# Ranking side-chain swaps in a minibinder against Mini-ribonuclease 3

The target is Mini-ribonuclease 3 from Clostridia.

Target sequence: MEESISLDFHDYITEVLNLQEVDADSYSPLVLAFIGDCVYDLVIKSMIISRGNKQVHKLHEETSRFVQASTQSLMMRTMQQHLTEEEHAIYRRGRNAKSVSPAKNQSITDYRRATGFEALLGYLYLKKDYERLMALVKAGLDSLSDM

Starting minibinder sequence: QPPLTDEEFELILDFLDRAPSPALKRALDALFAEDEDRFRELAAALSDPEDRELAARLRERYERRQQ

Predicted structure:
Amino acid sequence: MEESISLDFHDYITEVLNLQEVDADSYSPLVLAFIGDCVYDLVIKSMIISRGNKQVHKLHEETSRFVQASTQSLMMRTMQQHLTEEEHAIYRRGRNAKSVSPAKNQSITDYRRATGFEALLGYLYLKKDYERLMALVKAGLDSLSDM
Amino acid sequence: QPPLTDEEFELILDFLDRAPSPALKRALDALFAEDEDRFRELAAALSDPEDRELAARLRERYERRQQ
Repeated sequence: MEESISLDFHDYITEVLNLQEVDADSYSPLVLAFIGDCVYDLVIKSMIISRGNKQVHKLHEETSRFVQASTQSLMMRTMQQHLTEEEHAIYRRGRNAKSVSPAKNQSITDYRRATGFEALLGYLYLKKDYERLMALVKAGLDSLSDM
Repeated sequence: QPPLTDEEFELILDFLDRAPSPALKRALDALFAEDEDRFRELAAALSDPEDRELAARLRERYERRQQ
């Protein structure tokens, strides 16, 4: 059985709740990051639970390592090498978007790059380009293991 | 009072995206957090000439805006 059903979940939400179609190109970068944060979290948690049925606090600890801004920022260094011009533009719009500043002891540059990362994933998700979304995420994750 | 304009901040992020420099990143994070003592310490420890030049230029601009 193909695994495309989980990637089509957005269509089921739209149908059941009678939602209008979304034009990803019309959304602000912070709105794209809003949904992208959820998409990335789903990917990471799916990966983590596939490794075993562990105590929940251990799953949370491992998940945090992958979803924290510093990790997303690091993944972007490798992912940037593979981006199209359009994808670069989306990432930069998210990275450059002004939002509530992070806490004083948090890296501002990591926070900004992470927002760009999430905006890119949100964009690809709303365009339903799941193959491209996962190719980029895999490239970023593979770069972490090379460290 | 922000030390840099939005355009200057975007250019710095473009620079960091192009060339990885963990030492420069740490110094710039201190500057953006307005932690002058930490910034001076980290900037003084930079070994890459291009990084040192950028940090010096940003320090000068930041100090002028503090006037």

Every structure and binding outcome described here is a computational prediction, not a measurement.

## Trial 1: p.Asp17Glu

The swap p.Asp17Glu is expected to reduce affinity relative to the starting design, our initial baseline. Asp17, in the binder's first helix, forms salt bridges with the target's Arg95 and Arg113, and both packs against and hydrogen-bonds to its Gln80 and Tyr91. The glutamate variant has no reliable bound model here. Glutamate keeps the charge but adds a methylene, so the extra length probably suits this polar site less well. Asp17 stays.

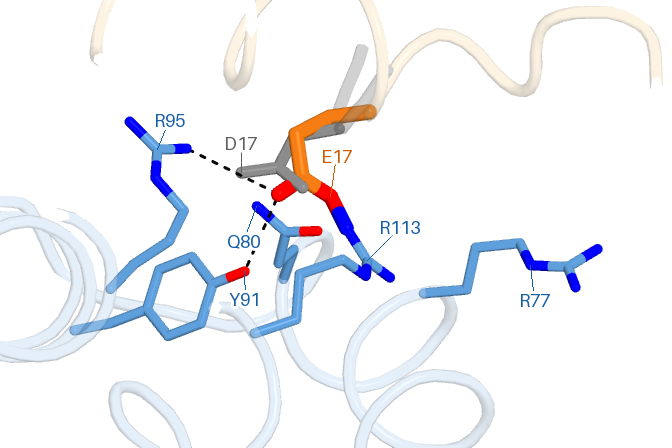
The p.Asp17Glu swap, with the old side chain in gray, the new one in orange, and target residues Arg77, Gln80, Tyr91, Arg95 and Arg113 in blue. Throughout, dashed lines are the polar contacts of just the one model drawn; a bond that most other predictions lack is treated as absent in the text.

## Trial 2: p.Lys25Tyr

In the binder's second helix, p.Lys25Tyr is predicted to impair binding. Lys25 hydrogen-bonds to target Ser107 and makes a salt bridge with target Asp110, whereas the tyrosine variant cannot be placed with confidence. Tyrosine can donate a hydrogen bond, but it is bulky and neutral, and losing the charge pair is a likely cost. The baseline is unchanged.

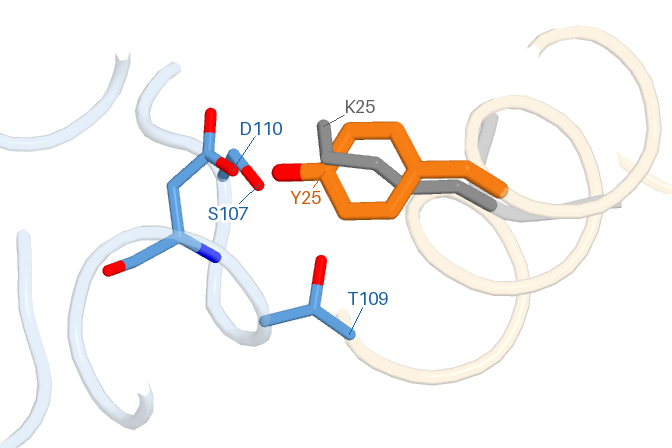
The p.Lys25Tyr variant overlaid on the earlier design's pose, beside target Ser107, Thr109 and Asp110.

## Trial 3: p.Phe9Ile

With p.Phe9Ile, predicted affinity is higher. Phe9, in the binder's first helix, packs against target Arg112, while isoleucine only grazes that residue. A lighter contact does not by itself explain the gain, though a more compact hydrophobic side chain may let the helix settle more comfortably. Ile9 joins the baseline.

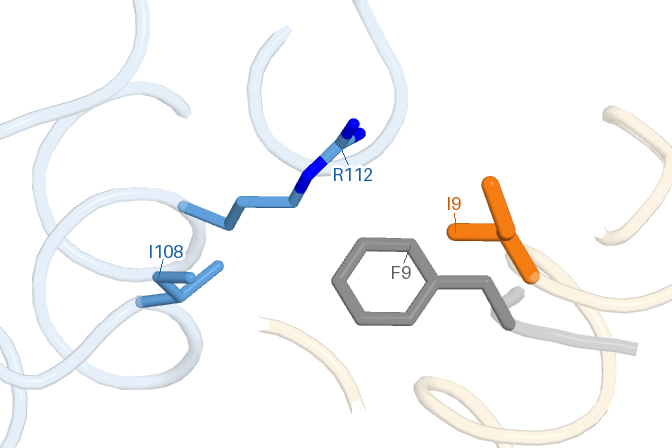
Close-up of p.Phe9Ile with target Ile108 and Arg112.

## Trial 4: p.Ala33Tyr

The swap p.Ala33Tyr is predicted to be very harmful. Ala33 sits in the binder's second helix, just within reach of target Ile108. With tyrosine there, no convincing binding mode emerges. A lightly touching alanine can look like an invitation to add bulk, but there may simply be no room for a ring. The baseline keeps Ala33.

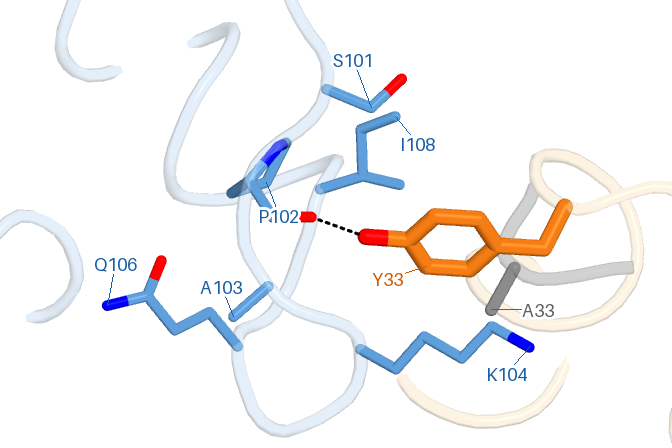
The p.Ala33Tyr swap with target Ser101, Pro102, Ala103, Lys104, Gln106 and Ile108.

## Trial 5: p.Asp17Leu

For p.Asp17Leu, predicted affinity is far lower. In the baseline, binder Asp17 pairs with the target's Arg95 and Arg113, rests against its Gln80 and Tyr91, and hydrogen-bonds to that tyrosine. The leucine variant's placement is uncertain. Leucine branches much as aspartate does but offers neither charge nor hydrogen bonds, which presumably leaves these polar neighbors unsatisfied. The swap is dropped.

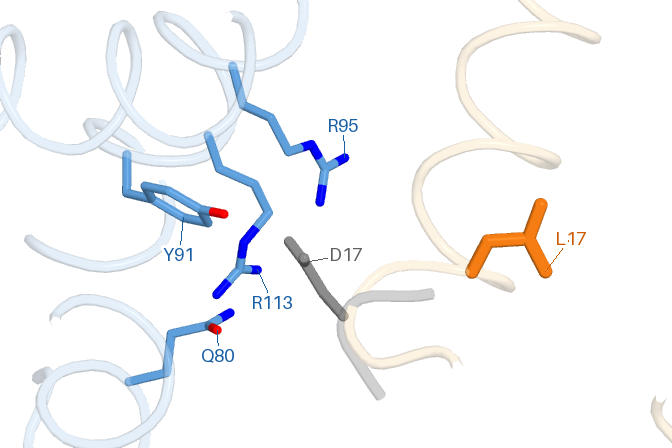
The p.Asp17Leu variant superimposed on the earlier pose, with target Gln80, Tyr91, Arg95 and Arg113.

## Trial 6: p.Lys25Met

Introducing p.Lys25Met is expected to reduce affinity sharply. The baseline links binder Lys25 to target Ser107 and Asp110, but the variant yields no trustworthy complex. Methionine is long and flexible like lysine, without the charged amino group. Taken with the tyrosine result, this suggests that the charged tip matters more than filling the space. Lys25 remains.

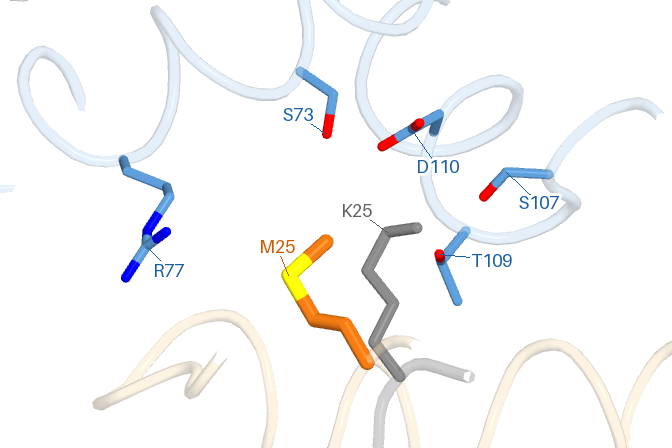
Close-up of p.Lys25Met with target Ser73, Arg77, Ser107, Thr109 and Asp110.

## Trial 7: p.Asp6Gln

Near the start of the binder's first helix, p.Asp6Gln is predicted to be harmless, leaving affinity about the same. Asp6 forms a salt bridge with target Lys98, while glutamine instead hydrogen-bonds to the backbone of target Asn96. Target Arg95 also picks up a hydrogen bond to the backbone of binder Leu13 and packing from binder Asp17. The gains and the loss seem to cancel, and the baseline retains Asp6.

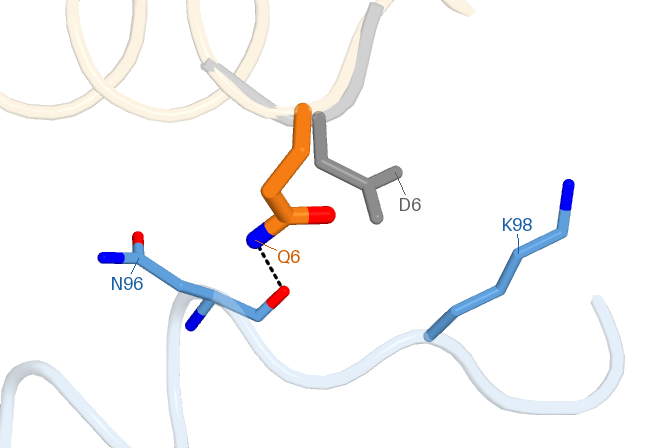
The p.Asp6Gln swap beside target Asn96 and Lys98.

## Trial 8: p.Asp17Glu

Repeated on the baseline that carries Ile9, p.Asp17Glu is again predicted to impair binding. This time the contacts can be read. Like aspartate, binder Glu17 forms salt bridges with target Arg95 and Arg113 and both packs against and hydrogen-bonds to target Tyr91. It also leans on those arginines and trades packing against target Gln80 for a hydrogen bond.

Nothing in these contacts explains the loss. The longer side chain may pay a price in strain or lost freedom to reach the same partners. Asp17 is kept.

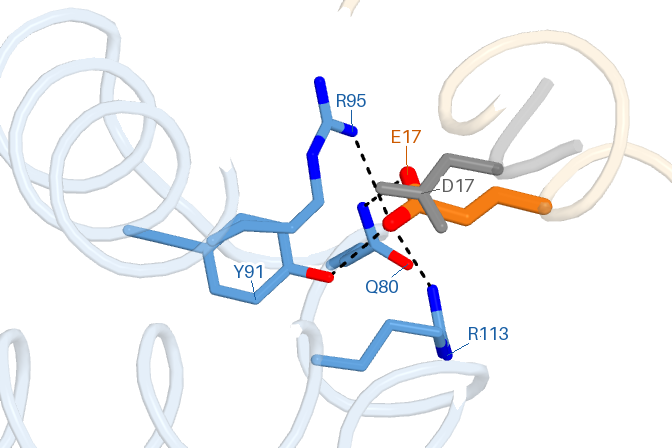
Close-up of p.Asp17Glu among target Gln80, Tyr91, Arg95 and Arg113.

## Trial 9: p.Asp29Pro

The swap p.Asp29Pro is predicted to impair binding severely. From the binder's second helix, Asp29 nestles against the target's Ser107 and Thr109, hydrogen-bonding to both and to the backbone of its Ile108 and Thr109. This is the start of a target helix, where exposed backbone NH groups typically welcome a carboxylate.

The variant has no dependable bound arrangement. Proline's side chain cannot accept those bonds and may also distort the binder's own helix, and this trial cannot separate the two effects. Asp29 stays.

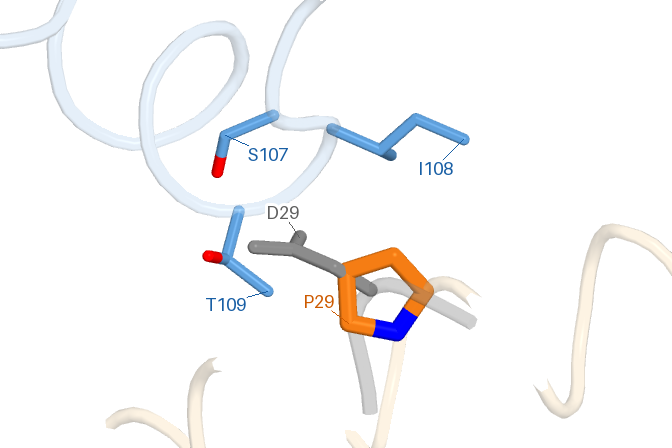
The p.Asp29Pro variant laid over the earlier pose, next to target Ser107, Ile108 and Thr109.

## Trial 10: p.Glu10Asp

In the binder's first helix, p.Glu10Asp is expected to enhance affinity. Glu10 merely packs against target Asn96. Aspartate hydrogen-bonds to that residue and forms salt bridges with target Arg92 and Arg95. Since the charge is unchanged, the benefit probably comes from geometry, with the shorter side chain holding its carboxylate where the arginines can use it. The baseline now carries Ile9 and Asp10.

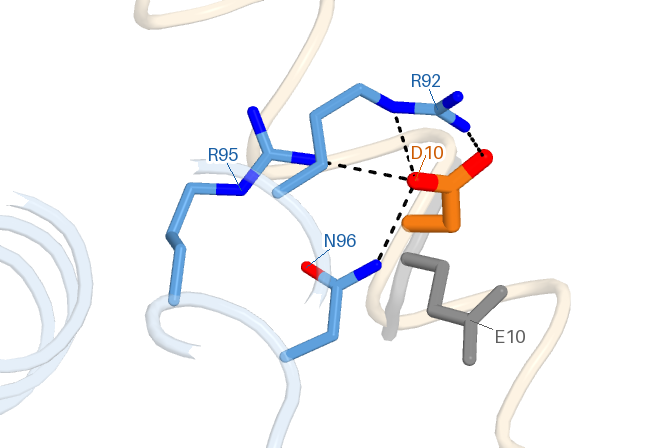
The p.Glu10Asp swap with target Arg92, Arg95 and Asn96.

## Trial 11: p.Leu28Lys

After p.Leu28Lys, predicted affinity is much lower. Leu28, in the binder's second helix, only brushes target Thr109, yet the lysine variant cannot be positioned reliably. So faint a contact hardly accounts for the drop. The leucine may support the binder's own hydrophobic packing, where a charge would be costly. The baseline holds on to Leu28.

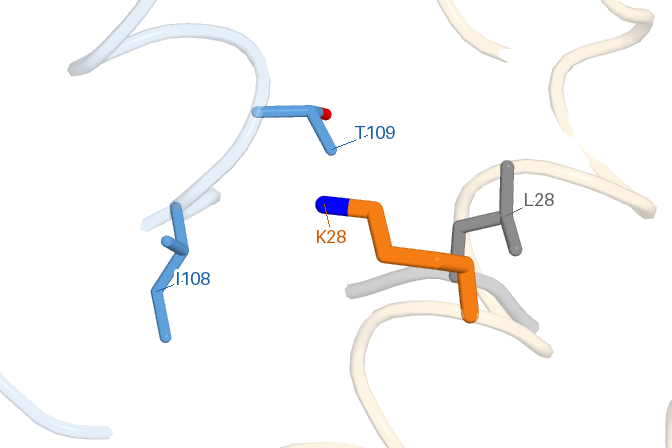
The p.Leu28Lys variant overlaid on the earlier pose, with target Ile108 and Thr109.

## Trial 12: p.Asp14Ala

Trimming a side chain with p.Asp14Ala is predicted to be highly harmful. Asp14, one helical turn from Asp10 in the binder, also forms salt bridges with target Arg92 and Arg95. The alanine model is too uncertain to show what takes their place. A reasonable inference is that this arginine-rich surface favors negative charge nearby, though the trial does not show that those particular bridges are essential. Asp14 is retained.

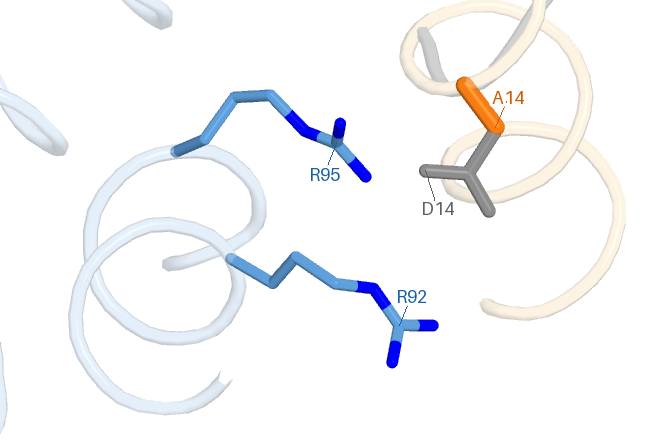
The p.Asp14Ala variant superimposed on the earlier pose, beside target Arg92 and Arg95.

## Trial 13: p.Phe32Trp

The swap p.Phe32Trp is expected to reduce affinity greatly. Phe32, in the binder's second helix, lies against target Ile108 and Thr109, whereas the tryptophan variant finds no well-defined place on the target. Tryptophan is still aromatic, but its larger double ring may not fit the space that phenylalanine fills. The baseline does not change.

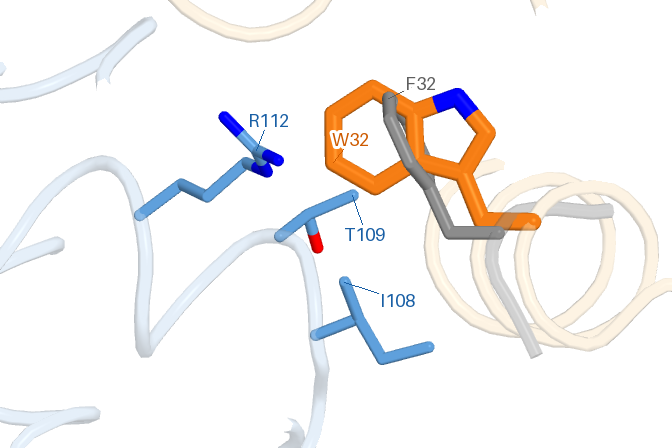
Close-up of p.Phe32Trp with target Ile108, Thr109 and Arg112.

## Trial 14: p.Ile9Ala

With p.Ile9Ala, predicted affinity is far lower. Binder Ile9 makes glancing contact with target Asn96 and Arg112. Alanine has no consistent contact with the target, although binder Asp10 gains packing against target Asn96.

These small shifts do not explain so large an effect. Since isoleucine ranks above both phenylalanine and alanine, the position seems to need a medium amount of hydrophobic bulk, perhaps partly to support the binder's fold. Ile9 stays.

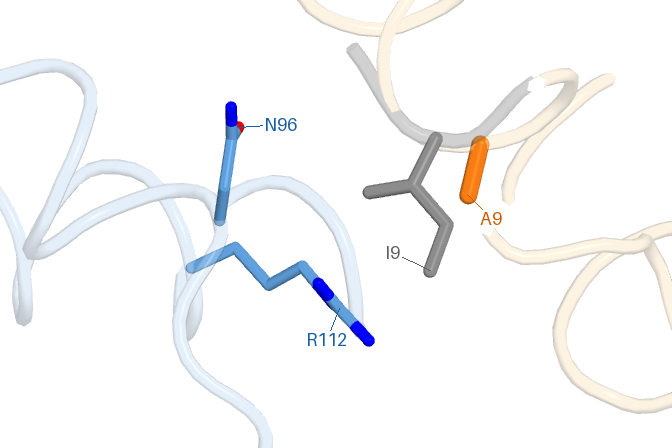
The p.Ile9Ala swap beside target Asn96 and Arg112.

## Trial 15: p.Phe32Leu

Introducing p.Phe32Leu is predicted to impair binding heavily. Binder Phe32 covers target Ile108 and Thr109, but leucine keeps only the Ile108 contact. Elsewhere, packing against target Arg77 passes from binder Pro20 to binder Ala19, hinting at a small shift in how the binder sits. With both a larger and a smaller replacement faring poorly, phenylalanine's size and flat shape appear well matched to this spot, and it remains in the baseline.

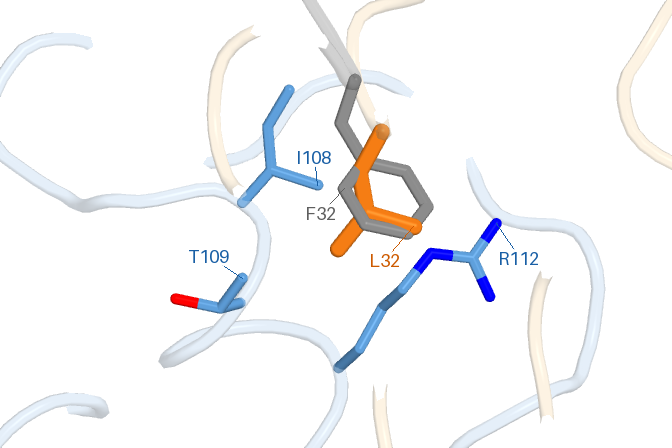
Close-up of p.Phe32Leu with target Ile108, Thr109 and Arg112.

## Trial 16: p.Asp17Gln

The swap p.Asp17Gln is predicted to be very harmful. In this baseline, binder Asp17 hydrogen-bonds to the target's Gln80 and Tyr91, packs against that glutamine, and pairs with target Arg95 and Arg113. The variant gives no credible bound model. Glutamine can make hydrogen bonds, but it is neutral and longer than aspartate. Both neutral replacements cost more than glutamate does, suggesting that charge matters most here and length next. Asp17 is kept.

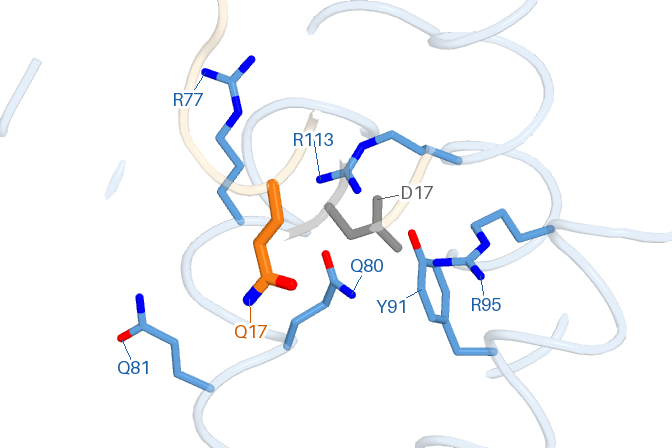
The p.Asp17Gln swap among target Arg77, Gln80, Gln81, Tyr91, Arg95 and Arg113.

## Trial 17: p.Leu28Phe

For p.Leu28Phe, predicted affinity is essentially unchanged. Like leucine, binder Phe28 only skims target Thr109. Elsewhere, binder Phe32 gains packing against target Arg112, while binder Asp14 loses its salt bridges with target Arg92 and Arg95. Tolerance of phenylalanine but not lysine fits a position that needs hydrophobic character more than an exact shape. With no clear gain, the baseline keeps Leu28.

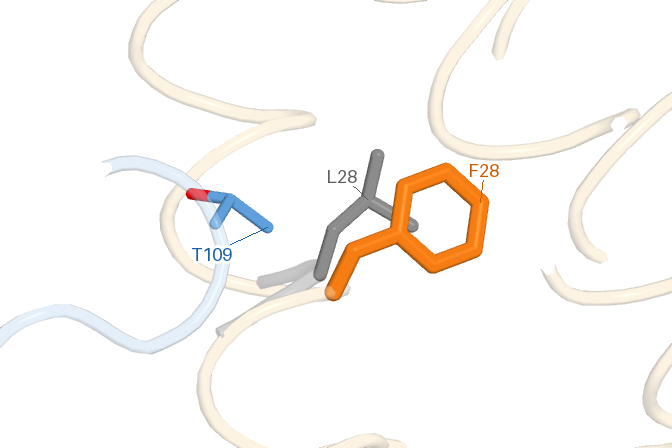
The p.Leu28Phe swap next to target Thr109.

## Trial 18: p.Leu13Phe

In the binder's first helix, p.Leu13Phe is predicted to improve binding. Leu13 packs against target Arg95, Thr109 and Arg112, and phenylalanine keeps those partners while also reaching target Arg113. A flat aromatic ring can lie along arginine side chains and interact favorably with their positive charge, which may explain the gain.

The surroundings adjust too. Binder Asp10 now packs against target Arg92, and binder Phe32 against target Arg112. Meanwhile, binder Asp14 gives up its salt bridges with target Arg92 and Arg95, and binder Asp17 its packing against target Gln80. Phe13 enters the baseline.

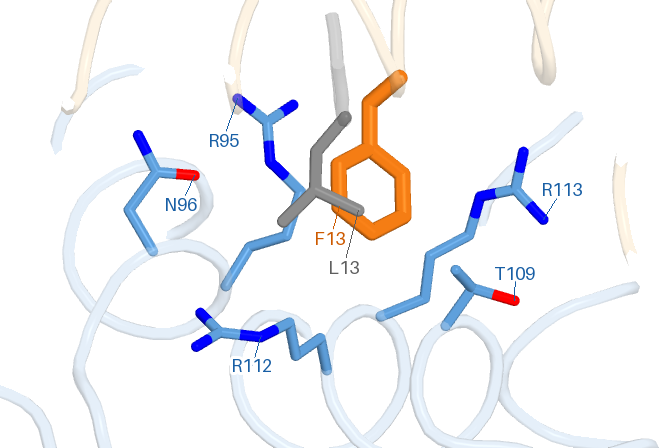
Close-up of p.Leu13Phe with target Arg95, Asn96, Thr109, Arg112 and Arg113.

## Trial 19: p.Phe13Ile

The swap p.Phe13Ile is expected to reduce affinity steeply. Binder Phe13 sits among target Arg95, Thr109, Arg112 and Arg113, but the isoleucine variant has no reliable placement. Loss of the ring is unlikely to be the whole story, since leucine also packs here. Isoleucine branches closer to the backbone and may present an awkward shape to the site. Phe13 stays.

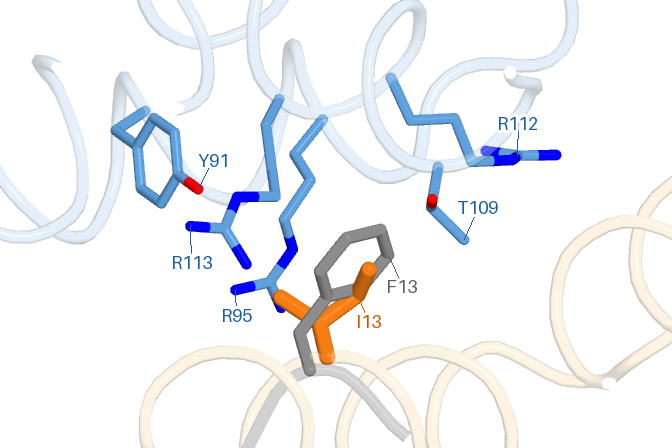
The p.Phe13Ile swap with target Tyr91, Arg95, Thr109, Arg112 and Arg113.

## The design with p.Phe9Ile/p.Glu10Asp/p.Leu13Phe

The best design overall is the baseline from trial 18, carrying p.Phe9Ile/p.Glu10Asp/p.Leu13Phe. Its predicted affinity is far higher than the starting design's, and its interface is modelled with confidence.

Final sequence: QPPLTDEEIDLIFDFLDRAPSPALKRALDALFAEDEDRFRELAAALSDPEDRELAARLRERYERRQQ

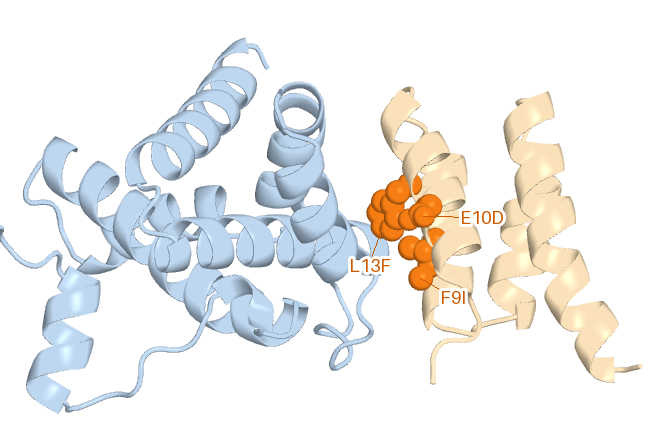
The whole final complex, with the target in pale blue, the binder in pale orange, and side chains that differ from the start as orange spheres.

## What this target wants from a binder

Along the binder's first helix, the predictions favor short acidic side chains flanking an aromatic ring, all facing the target's arginines. In the final model, binder Asp10 engages target Arg92, Arg95 and Asn96, and binder Asp17 engages target Gln80 and Arg113, with its backbone bonding to target Arg77. Aspartate outranks glutamate at both positions. Between them, binder Phe13 lies against target Arg95, Thr109, Arg112 and Arg113. Binder position 9 does best with a medium-sized isoleucine, and Asp14 is worth keeping given the alanine result, although its salt bridges are absent from the final model.

Along the second helix, they favor binder Lys25 opposite target Asp110, binder Asp29 hydrogen-bonding to the target stretch from Ser107 to Thr109, and binder Phe32 against target Ile108, Thr109 and Arg112. Only proline is tried in place of Asp29, so the case for aspartate there rests largely on its contacts. Binder position 28 accepts leucine or phenylalanine, and position 6 aspartate or glutamine. Binder Leu16 and Pro20 pack against target Thr109 and Arg77 respectively, but neither is varied.

On the binder, the predictions argue against removing the charge at 14, 17 or 25, placing lysine at 28 or proline at 29, and enlarging Ala33 to tyrosine. They also disfavor treating hydrophobic residues as interchangeable: alanine at 9, isoleucine at 13, and leucine or tryptophan at 32 each bring a large drop in predicted affinity.